Target, a 3-oxoacyl-ACP synthase from Bacteroidota (possibly a single domain): MGNYIKTAEVIIAEGKVRVNNEVVFQFDDSQENSVFLKEIYKDLDLAYPKFYKMDELCKLGVLAAEYLMRSKAIDQNYKPEDVALILSNSSSSLSTDTKHQESISDKDAYFPSPAVFVYTLANIVLGEIAIKFKFTGEQSFFIFEDYDATFMESYAHGLLDNSEAECVIAGWVEIYENNYKAILYTIEKAS

Starting minibinder, 63 residues: MIPRSTFGDDEESRRYLRRQARAYLERLIGPVSDEELDRFVAAAREFYRERFGRYEVRVQELR

Predicted complex (target, then binder):
């Protein structure tokens, strides 16, 4: 058993972005998801046009990852293959399912889009984060009824113990109707 | 629980994706032919390959 240290953490919940327990941005989360997600995007001054093509789950995950990378530049300090990205939520991409059903009731939608179908798979948020930051290590998605921090940390420690990764980004990303939460953190071996 | 690759080429992964795609299409437009389903799955796999390429993403359900 090695020693492990959580070296950075981002939480987006309750109308706040917290980086390492400090509130760095506040937003009105009584607004539509698309509205407050765009406000967060603007706070980061993020020039990433692909953001606008993502579903809400992917948007939330990418925004949380950006704050995380600005706090701890994992993408600059590790080889891409040495970073594992391990996320979880309580269901597949429910926000995408809801939005797609609304889109299908639109008179212009005659046959479902394969691209939209791909985004209904919850694990796609891993792909969007990995593309943005160029991570090429392990990418795994776990489904729990409630966030299981103990399991996620134990899984991450296992990857570090076996040198399957040198740094693990782990957490929880969920957004459904009026409920959302993102928790992303980095775990590294203590020297 | 056995890890699955959603877009892997192995038989288990292909059956999983096809099953998910069929459920998705049937929820939205009712029964589809095997030919329509196969074309849809092929298009989904091509989109994934073009967008995400070499990234391997596993889904593990722990309940």
């Amino acid at each position: 058993m090695g020693n492990y240290i959580k070296t950075a953490e981002v939480i987006i919940a309750e109308g706040k972005v917290r980086v390492n327990n400090e509130v760095v941005f506040q937003f009105d989360d009584s607004q539509e998801n698309s509205v407050f997600l765009k406000e967060i995007y603007k706070d980061l001054d993020l020039a990433y046009p692909k953001f606008y093509k993502m579903d809400e789950l992917c948007k939330l995950g990418v925004l949380a990852a950006e704050y995380l990378m600005r706090s701890k530049a994992i993408d600059q300090n590790y080889k891409p293959e040495d970073v594992a990205l391990i996320l979880s939520n309580s269901s597949s991409s429910l926000s995408t399912d809801t939005k797609h059903q609304e889109s299908i009731s639109d008179k212009d939608a005659y046959f479902p889009s394969p691209a939209v179908f791909v985004y209904t798979l919850a694990n796609i948020v891993l792909g969007e984060i990995a593309i943005k930051f160029k991570f090429t290590g392990e990418q795994s998605f776990f489904i729990f009824e409630d966030y299981d921090a103990t399991f996620m940390e134990s899984y991450a420690h296992g990857l570090l113990d076996n040198s399957e990764a040198e740094c693990v980004i782990a957490g929880w990303v969920e957004i459904y109707e009026n409920n959302y939460k993102a928790i992303l953190y980095t775990i590294e071996k203590a020297s | 629980m056995i890890p699955r690759s959603t877009f892997g080429d192995d038989e288990e992964s292909r059956r999983y994706l096809r099953r998910q795609a069929r459920a998705y299409l049937e929820r939205l437009i009712g029964p589809v032919s095997d030919e329509e389903l196969d074309r849809f799955v092929a298009a989904a796999r091509e989109f994934y390959r073009e967008r995400f390429g070499r990234y391997e993403v596993r889904v593990q359900e722990l309940r």

The site centers on a largely nonpolar stretch of the target, from Phe111 to Ile124. The binder's two helices cover it, with several side chains gathered around target Phe117. Target Lys50 and Glu128 form a charged edge, while the binder's C-terminal loop lies against a target strand containing Phe141 and Phe142. All structures and binding effects here are computed, and none has been tested experimentally.

## Step 1: L28E

L28E, in the binder's first helix, is computed to be favorable. The leucine rests against target His100 and Pro112, while the glutamate keeps only Pro112. Elsewhere, binder Gln20, Tyr24 and Ile29 pick up target Leu121, Pro112 and Lys107, respectively. The helix may simply seat better without the leucine. This variant becomes the incumbent.

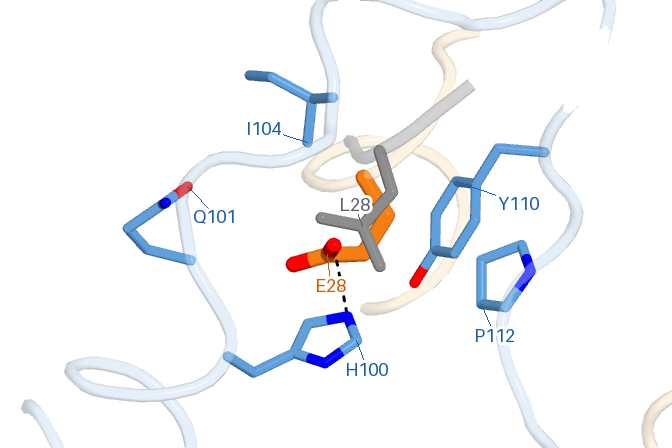
L28E, with the old side chain in gray, the new one in orange, and target residues including His100 and Pro112 in blue. The close-ups each come from a single predicted structure, whose polar contacts are dashed; the text goes by what most predictions agree on, which may be fewer bonds.

## Step 2: V57T

With V57T, computed binding stays about level. This loop valine touches target Asn123 and Leu126, whereas the similarly shaped but more polar threonine meets Gln139. It looks like an even trade, and the incumbent keeps Val57.

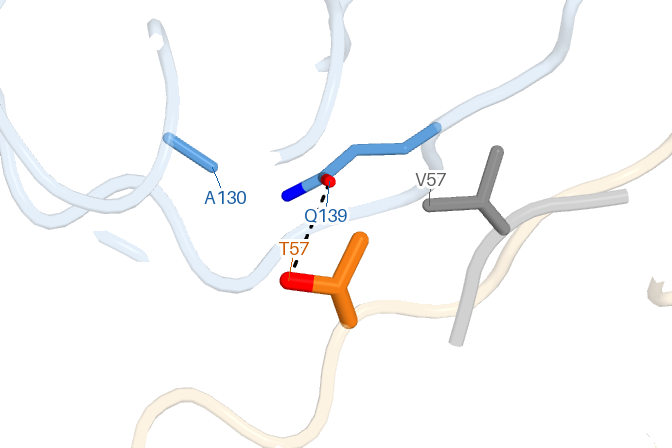
V57T near target Ala130 and Gln139, with the old binder laid onto the new pose.

## Step 3: P3I and Q60E

Pairing the loop swaps P3I and Q60E sends computed binding down. Binder position 3 only grazes the target with either residue. Binder Gln60, however, lies against target Phe142 and forms a backbone hydrogen bond with Phe141, while glutamate holds no stable contact. Loosening that strand attachment is a plausible cause, though neither swap is tested alone. Both are dropped.

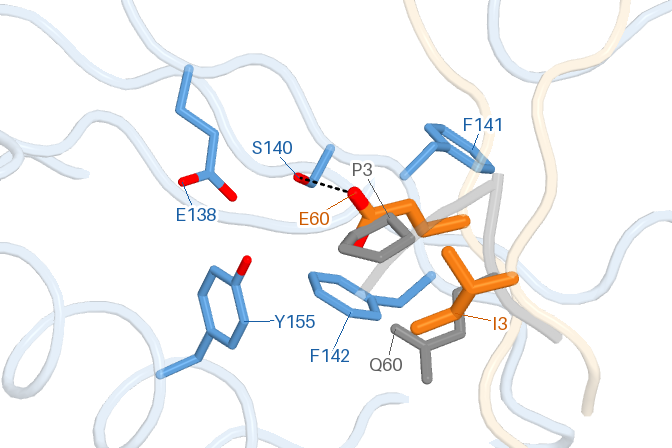
Q60E and P3I with target residues including Ser140, Phe141 and Phe142.

## Step 4: L17I

L17I, in the first helix, is computed to be neutral. Isoleucine preserves the leucine's contact with target Phe117 and adds Leu121. Either nonpolar shape seems adequate, and the extra contact brings no evident benefit, so Leu17 stays.

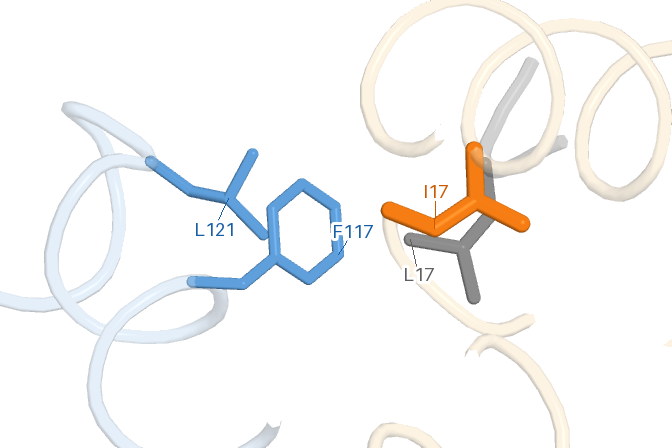
L17I beside target Phe117 and Leu121.

## Step 5: M1L and R27L

Computed binding hardly moves with M1L and R27L. Neither original residue engages the target consistently. Afterward, the binder's terminal Leu1 reaches target Phe142 and Phe151, and its helical Leu27 reaches His100. These additions may be too peripheral to matter, and the incumbent stands.

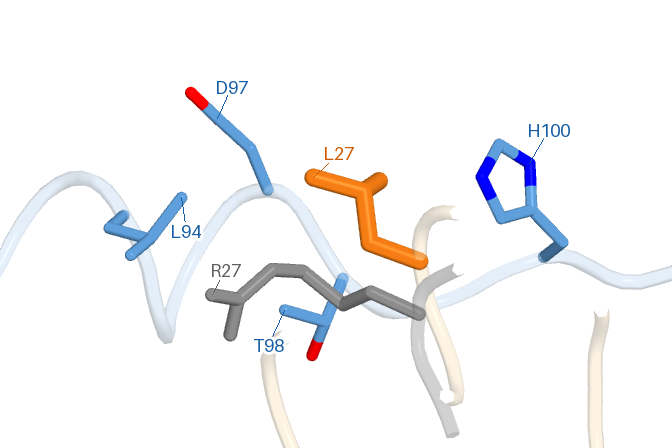
R27L near target Leu94, Asp97, Thr98 and His100.

## Step 6: Y24V and V59Q

Y24V with V59Q is computed to be unfavorable. From the first helix, binder Tyr24 spans target Pro112, Phe117 and Thr120, but the shorter valine reaches only Phe117. Binder position 59 lets go of target Asn123, and farther along the loop, contacts with target Phe142 and Ile143 disappear. Lost packing in either region could be responsible, and neither swap is kept.

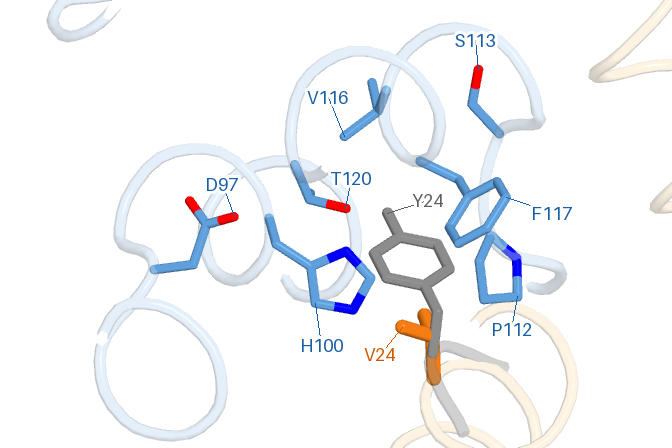
Y24V among target residues including Pro112, Phe117 and Thr120.

## Step 7: A44G

A44G leaves computed binding essentially unchanged. The alanine's methyl group, on the second helix, touches target Phe117, while glycine only brushes Pro114 and Val118. That small contact appears dispensable, but with nothing gained, Ala44 remains.

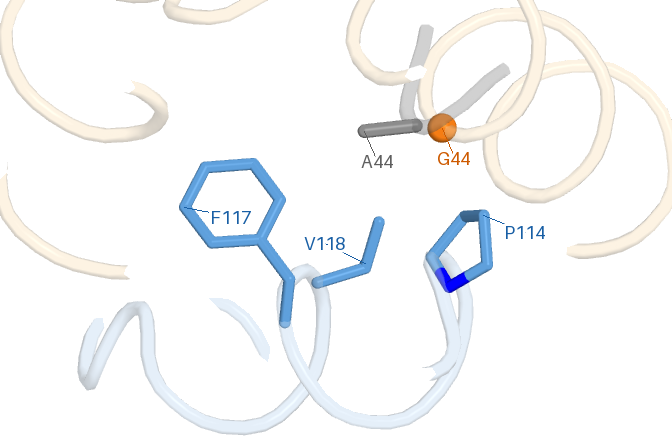
A44G near target Pro114, Phe117 and Val118.

## Step 8: R58V

The loop swap R58V is computed to make little difference. Both residues form backbone hydrogen bonds with target Gln139 and Phe141. Such bonds use no side-chain atoms, which probably explains the tolerance. The incumbent is unchanged.

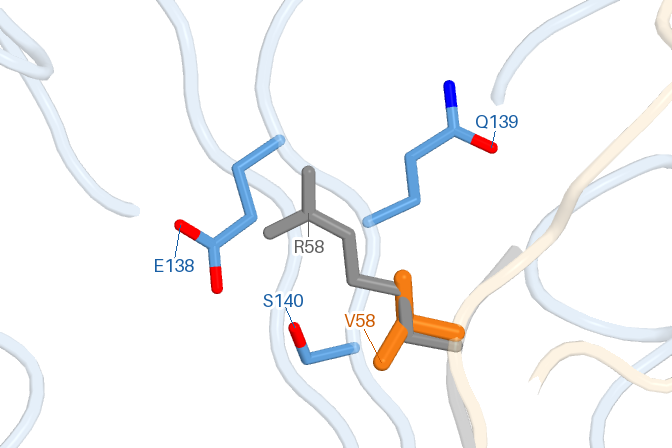
R58V alongside target Glu138, Gln139 and Ser140.

## Step 9: F40D and Y48D

With F40D and Y48D, both in the second helix, computed binding goes down sharply. In the incumbent, Phe40 covers target Phe111 through Pro114 as well as Phe117, and Tyr48 leans on target Ile124. The variant cannot be placed reliably, so its contacts are unknown. Aspartates would remove aromatic packing and put charge against nonpolar surface, a likely penalty that cannot be divided between the two swaps. Both are discarded.

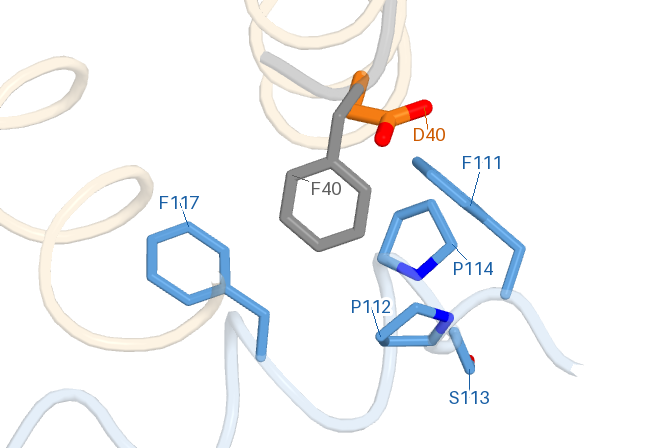
F40D near target Phe111, Pro114 and Phe117, with the variant laid onto the earlier design's pose.

## Step 10: E28V and E36Y

E28V plus E36Y is computed to be roughly neutral. Binder Val28 keeps target Pro112 and adds Ile104, while Tyr36 gives the second helix a new contact with target Phe111. Meanwhile, binder Tyr24 loses target Pro112, and binder Leu25 and Ile29 lose target Phe111. Gains and losses may cancel, and the result hints that position 28 need not be charged. Neither swap carries forward.

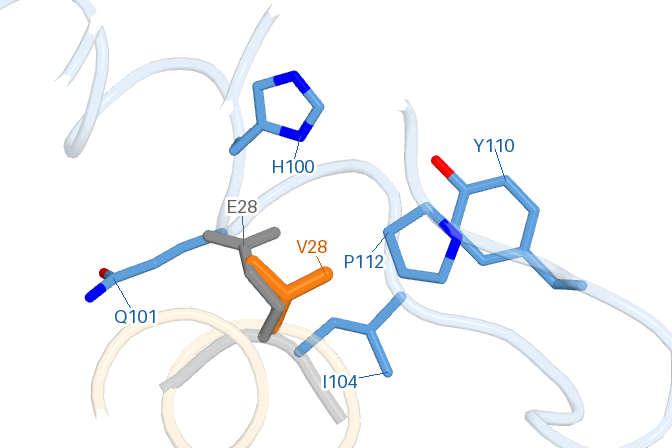
E28V with target residues including His100, Ile104 and Pro112.

## Step 11: E56P and R58Q

Combining E56P and R58Q in the C-terminal loop makes computed binding go up by a wide margin. Binder position 56 trades a faint contact with target Gln139 for faint ones with Leu121 and Asn123. Position 58 gives up its backbone bonds to target Gln139 and Phe141, and now only skims the latter.

Those local contacts do not explain the gain, but the binder also shifts. Its Thr6 moves from target Asn123 to Glu138, its Leu17 gains target Leu121, and its Tyr48 gains target Val118, as its Phe7 withdraws from both of those nonpolar residues. Proline restricts the backbone and might favor this arrangement, though the credit belongs to the pair. Both swaps join L28E in the incumbent.

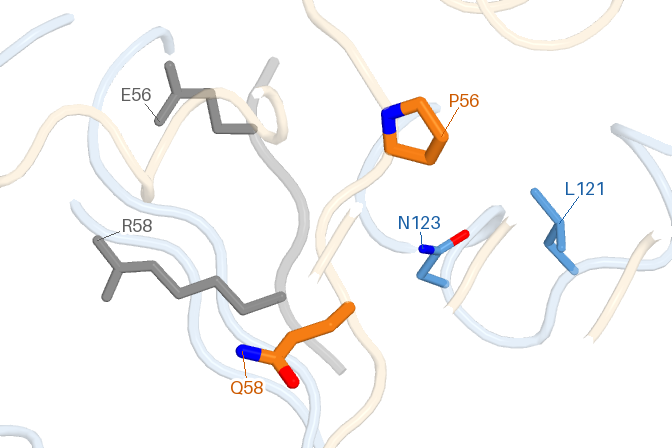
R58Q and E56P near target Leu121 and Asn123, with the old binder laid onto the new pose.

## Step 12: S5V and Q20R

S5V with Q20R is computed to be strongly unfavorable. In the N-terminal loop, Val5 grazes target Asn123, where serine had no lasting contact. In the first helix, Arg20 retains the glutamine's contacts with target Phe117 and Leu121 and adds a hydrogen bond to the Thr120 backbone. However, the binder shifts, undoing the contacts just gained by its Thr6, Leu17 and Tyr48. That reversal may outweigh the new bond, and the incumbent holds.

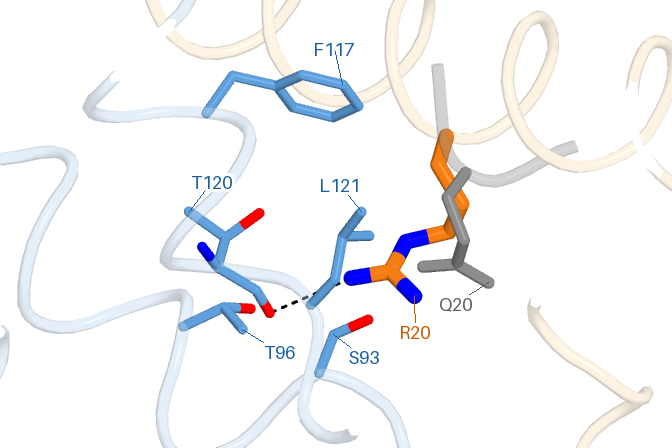
Q20R with target residues including Phe117, Thr120 and Leu121.

## Step 13: Q20R

On its own, Q20R also drives computed binding far down, so the drop does not require S5V. Arginine still touches target Phe117 and Leu121 and adds Leu94, so the contacts offer no clear explanation. Perhaps a longer, charged side chain is costly beside this nonpolar patch. Gln20 stays.

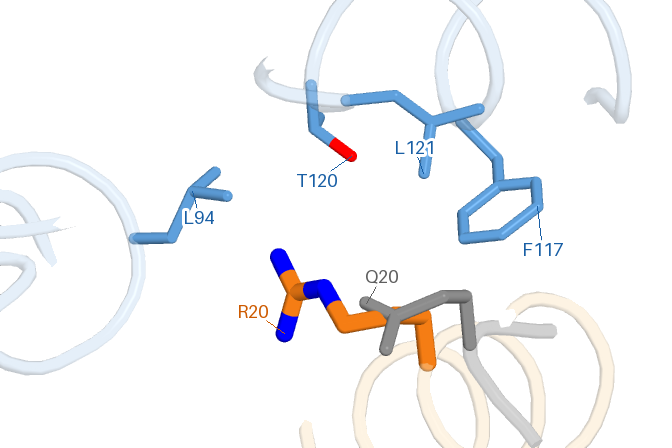
Q20R beside target Leu94, Phe117, Thr120 and Leu121.

## Step 14: F7W and A43G

Together, F7W and A43G are computed to be highly unfavorable. Binder Phe7 only skims target Thr136, whereas tryptophan settles onto Val118 and Leu121 and hydrogen bonds to Asn123. In the second helix, glycine weakens the alanine's contact with target Pro114. The binder shifts, again losing the step 11 contacts of its Thr6, Leu17 and Tyr48. Either swap could contribute, and both are rejected.

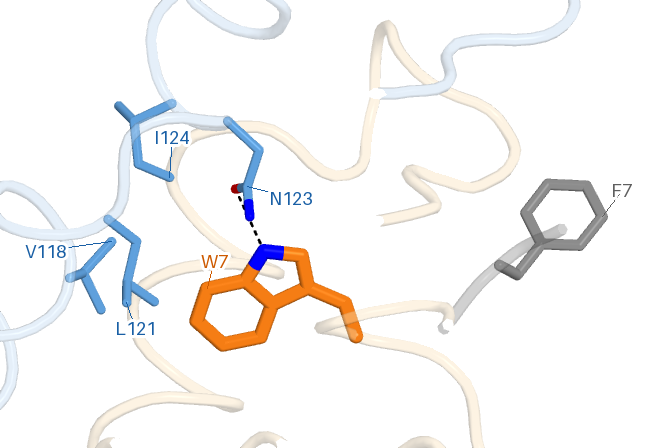
F7W near target Val118, Leu121 and Asn123, with the old binder laid onto the new pose.

## Step 15: F7W

With F7W alone, computed binding goes down steeply. The tryptophan covers target Val118, Leu121 and Ile124, while binder Leu17 and Tyr48 lose Leu121 and Val118, respectively. The larger ring seems to compete with the binder's own helices for this surface, so Phe7 is retained.

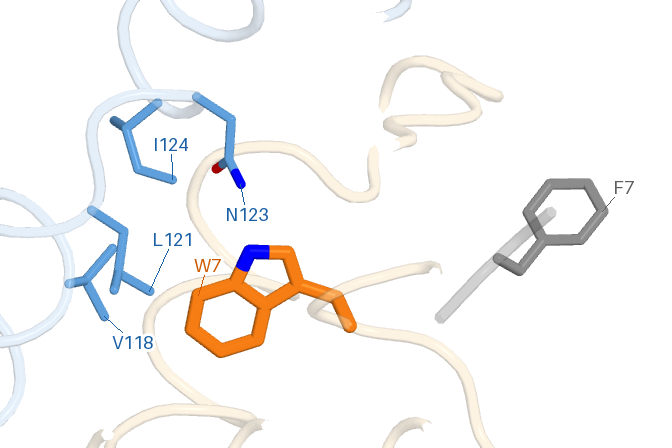
F7W near target Val118, Leu121 and Ile124, with the old binder laid onto the new pose.

## The resulting design

The best design overall comes from step 11 and carries L28E, E56P and R58Q, with computed binding far above that of the start.

Final sequence: MIPRSTFGDDEESRRYLRRQARAYLEREIGPVSDEELDRFVAAAREFYRERFGRYPVQVQELR

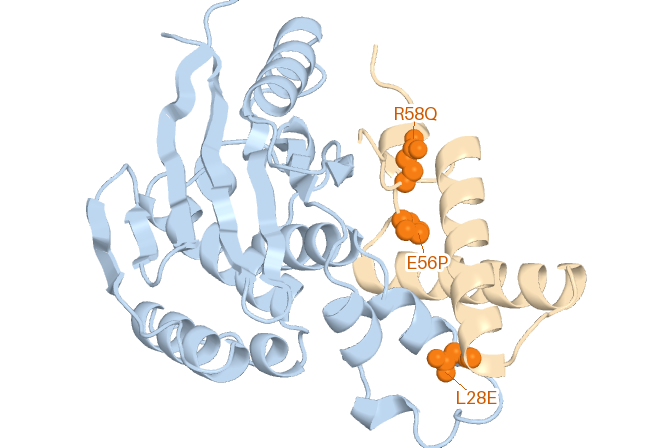
The final complex, with the target in pale blue, the binder in pale orange, and side chains that differ from the start as orange spheres.

The predictions favor a nonpolar helical face over target Pro112, Phe117, Val118 and Leu121. Binder aromatics Tyr24, Phe40 and Tyr48 look worth keeping, although each is tested only in a double swap. Position 17 accepts leucine or isoleucine, position 20 prefers glutamine to arginine, and position 28 prefers glutamate to leucine. Binder Phe47 and Phe52 extend the packing, and Arg51 forms a salt bridge with target Glu128, but no step probes these three.

In the C-terminal loop, the models favor Pro56 together with Gln58, with binder Val59 and Leu62 supplying nonpolar packing, and Gln60 and Leu62 making backbone bonds to the target strand at Phe141 and Ile143. They argue against small or charged replacements for the central aromatics, tryptophan at position 7, and swaps that loosen the strand pairing. Extra contacts alone are a poor guide to predicted binding here, so check what each swap does to the seating of the whole binder.